# Mutating a nanobody against an ArsR family transcriptional regulator

Target, an ArsR family transcriptional regulator: MRPLTHPSIEDITVEGILHALSDPVRAAIYARLTCADRANTCSAFLQMQDRAIPKSTLSQHFRALREAGLIRSERRGVEMLNTSRFEEIEQRFPGLLPAILKAHTAQSAGKPPTATRKAPAAKAG

Starting nanobody, numbered sequentially along the chain: QVQLVESGGGSVQAGGSLRLSCAASGKTSSIKFMGWFRQAPGKEREGVAALLVASGFTYYADSVKGRFTVSLDNAKNTVYLQMNSLKPEDTALYYCAATEKYSFAWLATESYDYWGQGTQVTVSA

The two are predicted to dock like this:
């Protein structure tokens, strides 16, 4: 089994972080992993969101986060456990991730439901 | 279990300064955020300032930005709120709060698990 590759903290770049978090799905994944009180699997994330995302697309998002250094992934049996590297990055780039995550949270929380919109999780595709 | 005890409240004339202290005890190593809140009579409790323990990064409500400074003394497990250029509208009961979770809604009361008893600040015109 091939070992997972994670950049060292010294090799993580601001540009890599910004690029990885420029995708709204990756930003949401990272925000949820950072705010959760436990490690999450790709399967657990799929169950927690409003929209269906293909497993292959979700795996690509987790890989992009891992390669940018935002998460650490560890194989446990048949599952992959992911944890946020928030505190490591915070030590190196103080305030960077808090600003992004606060803005992302505010943007998502402030979105009003439309008059015709139902909770899209049941039909999201 | 974390216990928080505020001190340093009092009466001061407008334009004056006060420094509040919040001593944390118990299992303080798990604290992620510490914050200050205030409640004026007949008003809802509102967030004033917050500090991320991992880096010392700080966040302020717009109404106090530039006048108040939050800081942490890790050796004493004590967070401070330096309040300068005080105004009568700063009159309130000030509470210290702490949490063991990341939420990045830093000034929201529901983000915090532990609360102090409060210390009164009164600013005369």
């Amino acid at each position: 089994m091939r070992p997972l590759t994670h950049p060292s903290i010294e090799d993580i770049t601001v540009e890599g972080i910004l690029h990885a978090l420029s995708d709204p799905v990756r930003a949401a994944i990272y925000a949820r992993l950072t705010c959760a009180d436990r490690a999450n699997t790709c399967s657990a994330f799929l169950q927690m969101q409003d929209r269906a995302i293909p497993k292959s697309t979700l795996s690509q998002h987790f890989r992009a986060l891992r390669e940018a250094g935002l998460i650490r992934s560890e194989r446990r049996g048949v599952e992959m456990l992911n944890t946020s590297r928030f505190e490591e990055i915070e030590q190196r780039f103080p305030g960077l991730l808090p600003a992004i995550l606060k803005a992302h949270t505010a943007q998502s929380a402030g979105k009003p439901p439309t008059a015709t919109r139902k909770a899209p999780a049941a039909k999201a595709g | 279990q974390v216990q928080l005890v505020e001190s340093g409240g009092g009466s001061v004339q407008a334009g004056g300064s006060l420094r509040l202290s919040c001593a944390a005890s118990g299992k303080t190593s798990s604290i992620k955020f510490m914050g200050w809140f205030r409640q004026a009579p007949g008003k809802e409790r509102e967030g004033v300032a917050a500090l991320l323990v991992a880096s010392g990064f700080t966040y302020y409500a717009d109404s106090v930005k530039g006048r108040f400074t939050v800081s942490l003394d890790n050796a004493k497990n004590t967070v401070y709120l330096q309040m300068n250029s005080l105004k009568p509208e700063d009159t309130a009961l000030y509470y210290c709060a702490a949490t063991e979770k990341y939420s990045f809604a830093w000034l929201a009361t529901e983000s915090y698990d532990y609360w102090g008893q409060g210390t009164q600040v009164t600013v005369s015109a």

Nothing here was measured: all structures and outcomes are computed predictions.

## Round 1: Y59W

Binder Y59, in CDR2, lay against target K102 and hydrogen-bonded to it. With Y59W, the predicted interaction was essentially unaffected, so the starting design remained the reference, the best design so far. Tryptophan contacted target P98 instead, perhaps trading the hydrogen bond for nonpolar packing of similar value.

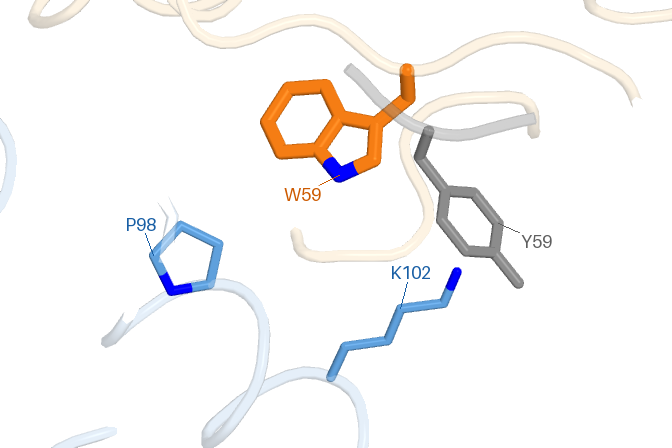
Y59W near target P98 and K102, with the old side chain gray, the new one orange and target residues blue. The close-ups each come from a single predicted structure, whose polar contacts are dashed; the text goes by what most predictions agree on, which may be fewer bonds.

## Round 2: F57M

Binder F57, in CDR2, rested on target G95. The F57M variant was a keeper, predicted to bind far better, and became the reference. Methionine reached target P94 as well as G95, and binder W106 gained contact with target K102. A flexible side chain probably followed this target loop more closely than a rigid ring could.

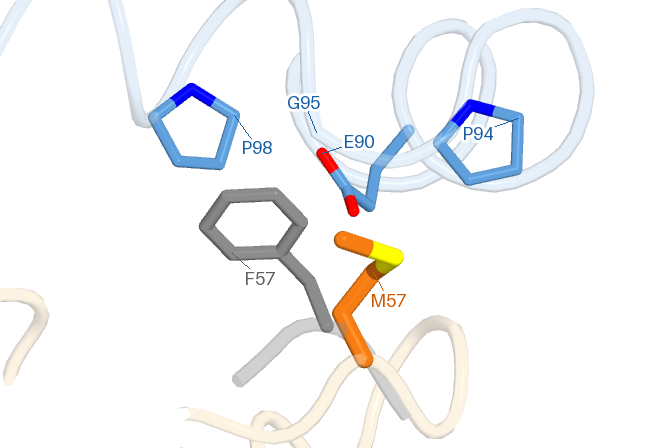
F57M beside target E90, P94, G95 and P98.

## Round 3: K32T, A54L, E100I and F104L

In the binder, K32 (CDR1) formed a salt bridge with target E87, while A54 (CDR2) grazed target E87, E90 and Q91. In CDR3, E100 brushed target D37, and F104 nestled among target T34, C35, F86, P98, L101 and K102.

Carrying all four mutations, the binder had a far weaker predicted interaction than the reference. It could not be placed reliably on the target. Losing the salt bridge or the aromatic ring could have mattered, but the effects were not separable here.

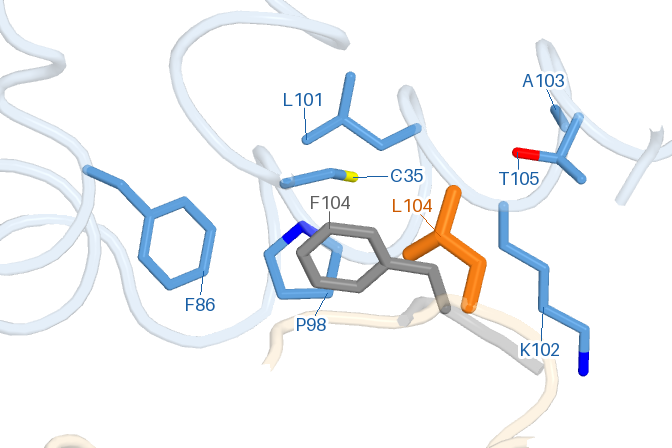
F104L overlaid on the reference pose, near target C35, F86, P98 and L101.

## Round 4: K32Y and A54K

Binder K32 paired with target E87, and binder A54 sat at the edge of target E87, E90 and Q91. Together, K32Y and A54K made predicted binding much weaker. No dependable pose emerged. A new lysine near the glutamates apparently could not replace the original charge pair, though either mutation might also have caused crowding.

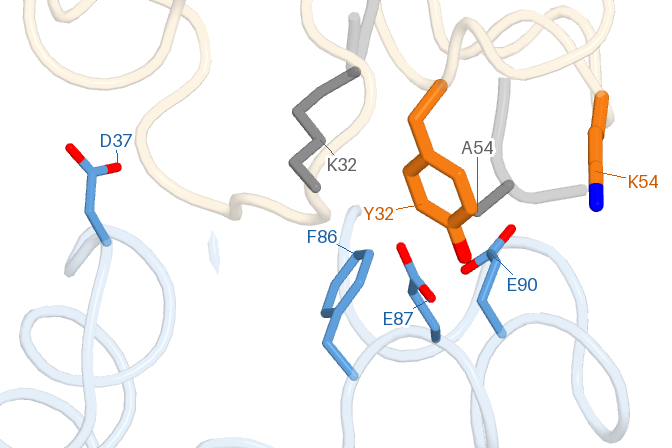
K32Y and A54K with target D37, F86, E87 and E90.

## Round 5: F104L

Binder F104 occupied the largely nonpolar patch around target F86, P98 and L101. Bearing F104L alone, the binder was predicted to stick far worse than the reference. Its placement was uncertain. Since leucine is also hydrophobic, the patch probably needed the size and flat shape of phenylalanine. This mutation could have sufficed for the loss in round 3.

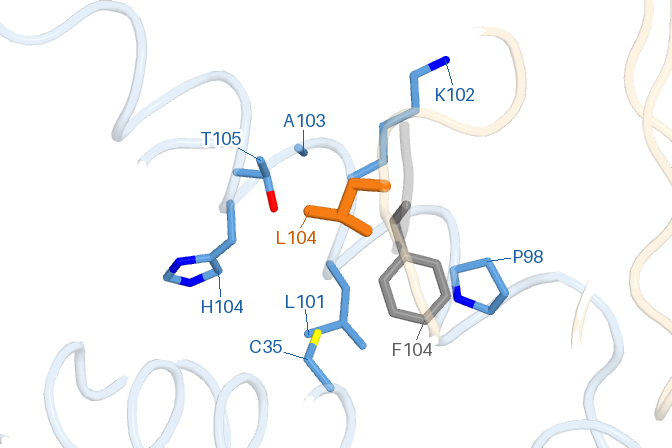
F104L overlaid on the reference pose, near target C35, P98, L101 and K102.

## Round 6: W106F

Binder W106, in CDR3, leaned on target P98 and K102. W106F left computed binding about as it was, and the reference kept its tryptophan. Phenylalanine retained both contacts, suggesting that the smaller ring covered the useful surface.

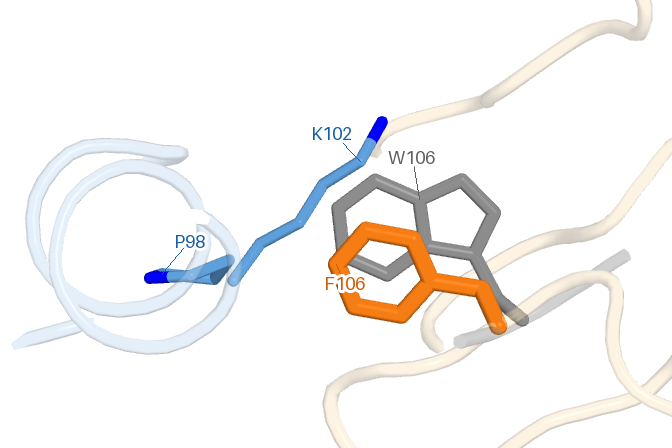
W106F beside target P98 and K102.

## Round 7: A54Y, S55Y, K101L and Y102V

In CDR2, A54 skimmed target E87, E90 and Q91, and S55 hydrogen-bonded to target E90. In CDR3, K101 grazed target C35, while Y102 contacted target T34, C35 and F86 and hydrogen-bonded to E87.

The predicted interaction between the target and this variant suffered greatly. No reliable binding geometry was found. Two tyrosines may have overfilled the space beside the target helix, and valine could supply neither the ring nor the hydroxyl of binder Y102.

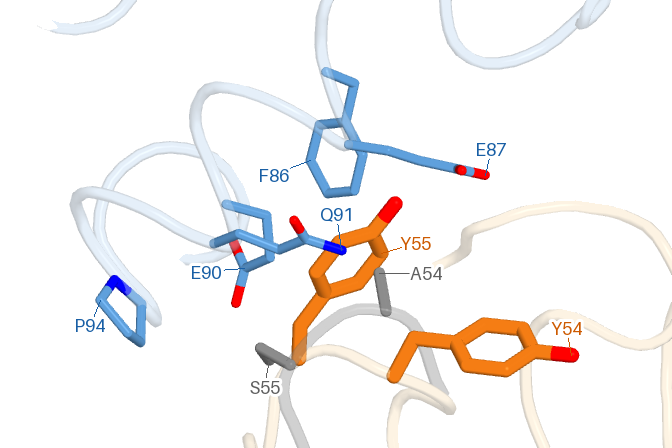
S55Y and A54Y overlaid on the reference pose, near target E87, E90 and Q91.

## Round 8: Y102N and F104W

Binder Y102 and F104 both touched target T34, C35 and F86, with the tyrosine also bonding to target E87. The Y102N and F104W variant was dropped, as it was predicted to bind far worse. Its contacts could not be assigned. Asparagine may have been too short, tryptophan too bulky, or both.

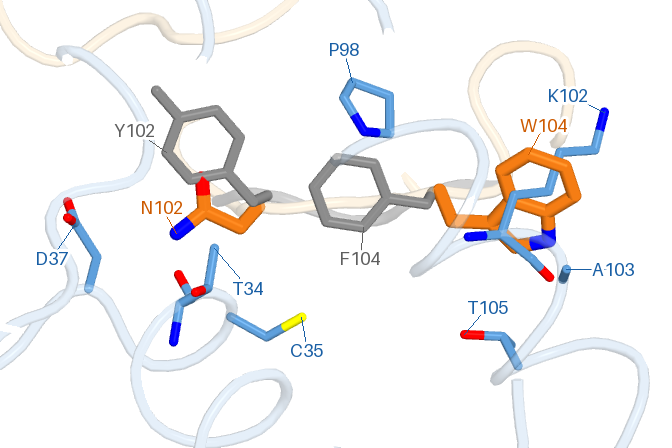
F104W and Y102N overlaid on the reference pose, near target T34, C35, P98 and K102.

## Round 9: S55A, Y102P, F104P and W106L

Binder S55 bonded to target E90, while the rings of binder Y102, F104 and W106 covered a surface including target F86, P98 and K102. With these mutations, the modelled interaction was much weaker than that of the reference. The pose was unresolved. The rings and the serine hydroxyl were gone, and the prolines may also have distorted CDR3.

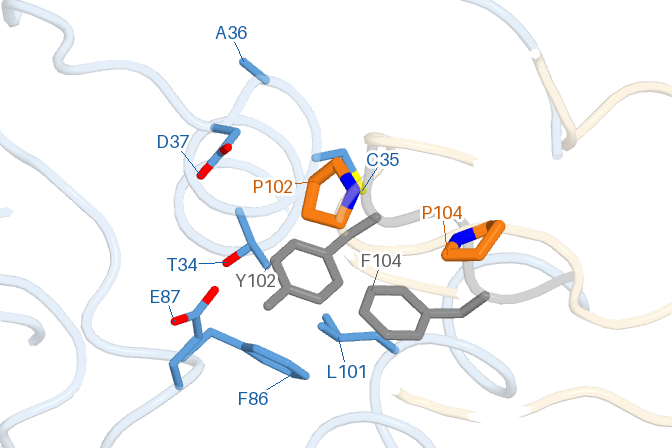
F104P and Y102P overlaid on the reference pose, near target T34, C35, F86 and E87.

## Round 10: L52W, S55Y, Y59E and E100I

Binder L52, in CDR2, sat against target F86 and E90, and binder S55 bonded to that same glutamate. Binder Y59 now only skimmed target G95 and P98, as binder E100 did target D37.

The four mutations made predicted binding far weaker. There was no trustworthy pose to inspect. Crowding around target E90 by two large rings was one possible cause.

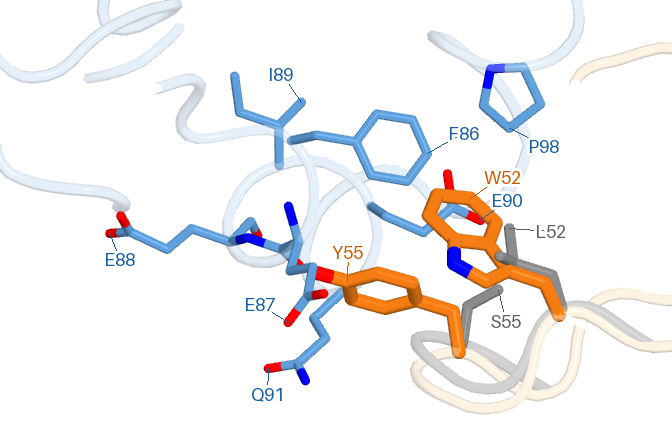
L52W and S55Y overlaid on the reference pose, near target F86, E87, E90 and Q91.

## Round 11: E100D

Binder E100 made only marginal contact with target D37. The binder bearing E100D was expected to stick far worse than the reference. Aspartate kept the charge on a shorter side chain and made no persistent target contact. The contacts did not explain so large a loss.

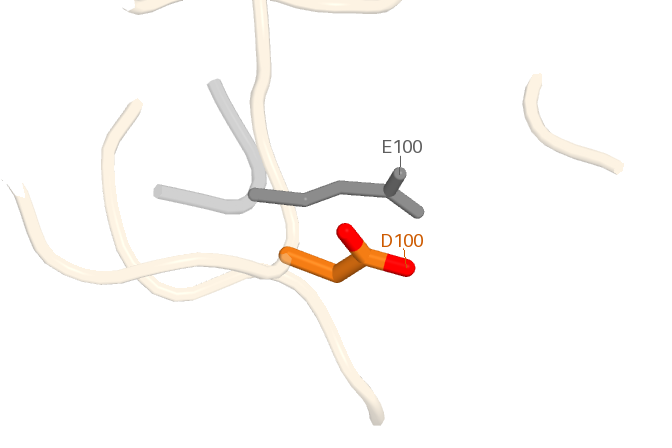
E100D, with no target residue close enough to be drawn.

## Round 12: A54V, K101R, A105D and W106F

Binder A54 lightly touched target E87, E90 and Q91. In CDR3, K101 brushed target C35, A105 had no lasting target contact, and W106 met target P98 and K102. Together, the mutations strengthened predicted binding, and all four entered the reference.

Binder V54 now packed against the three residues that alanine had only grazed. Binder R101 and D105 had no stable target partner, and F106 kept only target P98. Valine plausibly filled a small gap, although its contribution was not isolated.

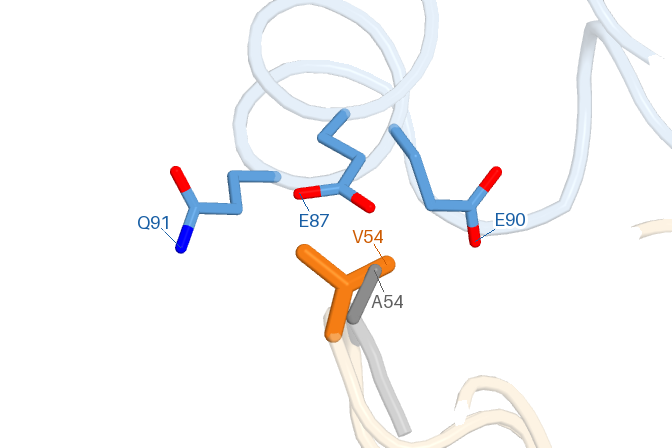
A54V beside target E87, E90 and Q91.

## Round 13: L52Y, V54N, S55E and Y102H

Binder L52, V54 and S55 lined the target helix bearing F86, E87, E90 and Q91, while binder Y102 contacted target T34, F86 and E87. The variant's computed interaction with the target suffered heavily. No convincing pose was obtained. Placing a glutamate beside target E90 may have caused repulsion, and the other mutations may have disturbed packing.

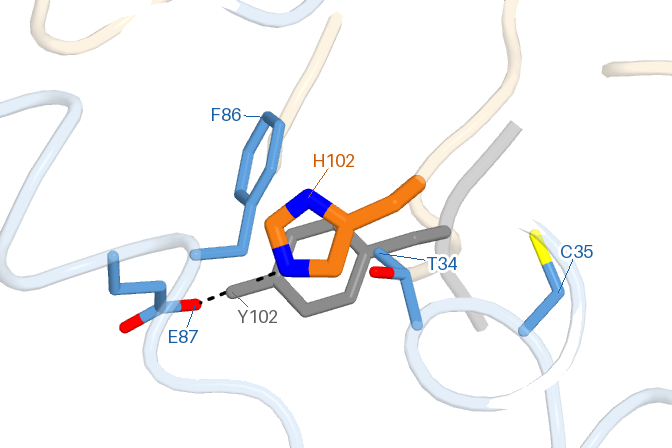
Y102H with target T34, C35, F86 and E87.

## Round 14: S55Y, E100D, Y102F and F104L

Binder S55 and Y102 hydrogen-bonded to target E90 and E87, respectively. Binder E100 grazed target D37, and binder F104 filled the nonpolar patch. This variant was dropped, with far worse predicted binding. Its position on the target was unclear. E100D and F104L had each been damaging alone, so the result said little about S55Y or Y102F.

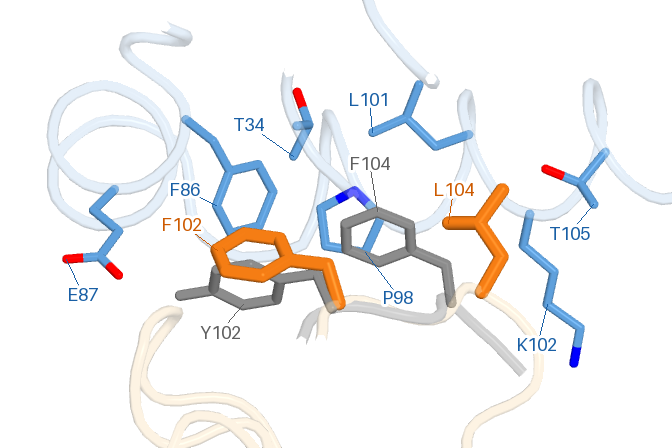
F104L and Y102F overlaid on the reference pose, near target T34, F86, E87 and P98.

## Round 15: T99A and S111N

Neither T99 nor S111, both in the binder's CDR3, touched the target consistently. Carrying T99A and S111N, the binder formed a stronger predicted interaction than the reference, and both mutations were kept.

Neither new residue made a lasting contact, but the pose shifted, and binder D105 now lay against target K102 and formed a salt bridge with it. The benefit was probably indirect, perhaps through a change in loop shape.

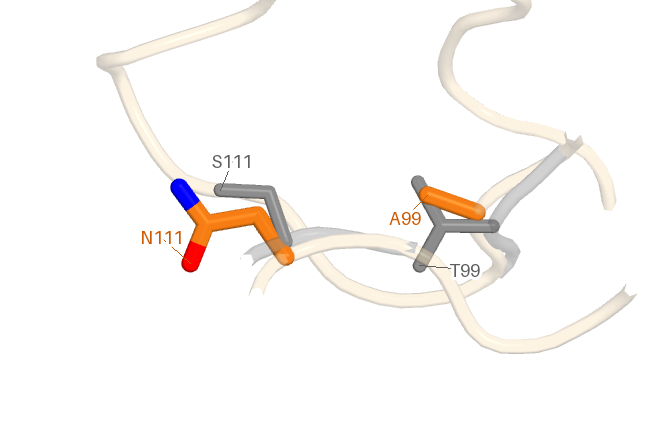
S111N and T99A, with the old binder overlaid on the new pose and no target residue near enough to draw.

## The final design

The best design overall came from round 15: QVQLVESGGGSVQAGGSLRLSCAASGKTSSIKFMGWFRQAPGKEREGVAALLVVSGMTYYADSVKGRFTVSLDNAKNTVYLQMNSLKPEDTALYYCAAAERYSFDFLATENYDYWGQGTQVTVSA

It carried A54V, F57M, T99A, K101R, A105D, W106F and S111N. It was predicted to bind far better than the starting design, with a confidently modelled interface.

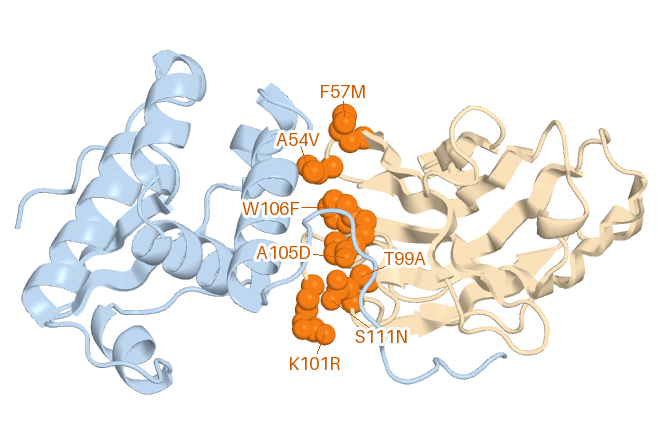
The final complex, with the target pale blue, the binder pale orange and side chains that differ from the start as orange spheres.

## What this target wants from a binder

The predictions favored phenylalanine at binder position 104, in the patch around target F86, P98 and L101, and flexible methionine at 57, against target P94 and G95. At binder position 106, either phenylalanine or tryptophan served.

Along the target's acidic helix, the favored binder offered positively charged K32 and the Y102 hydroxyl to target E87, the small S55 hydroxyl to target E90, and aliphatic packing from L52 and V54. These positions were changed only in combinations, so their individual requirements remained less certain. Negatively charged binder D105 complemented target K102 once T99A and S111N were present.

The predictions argued most directly against F104L and E100D, although both looked conservative. They also disfavored combinations that put bulky rings at binder positions 52, 54 or 55, removed the K32 charge, or replaced CDR3 aromatics with proline.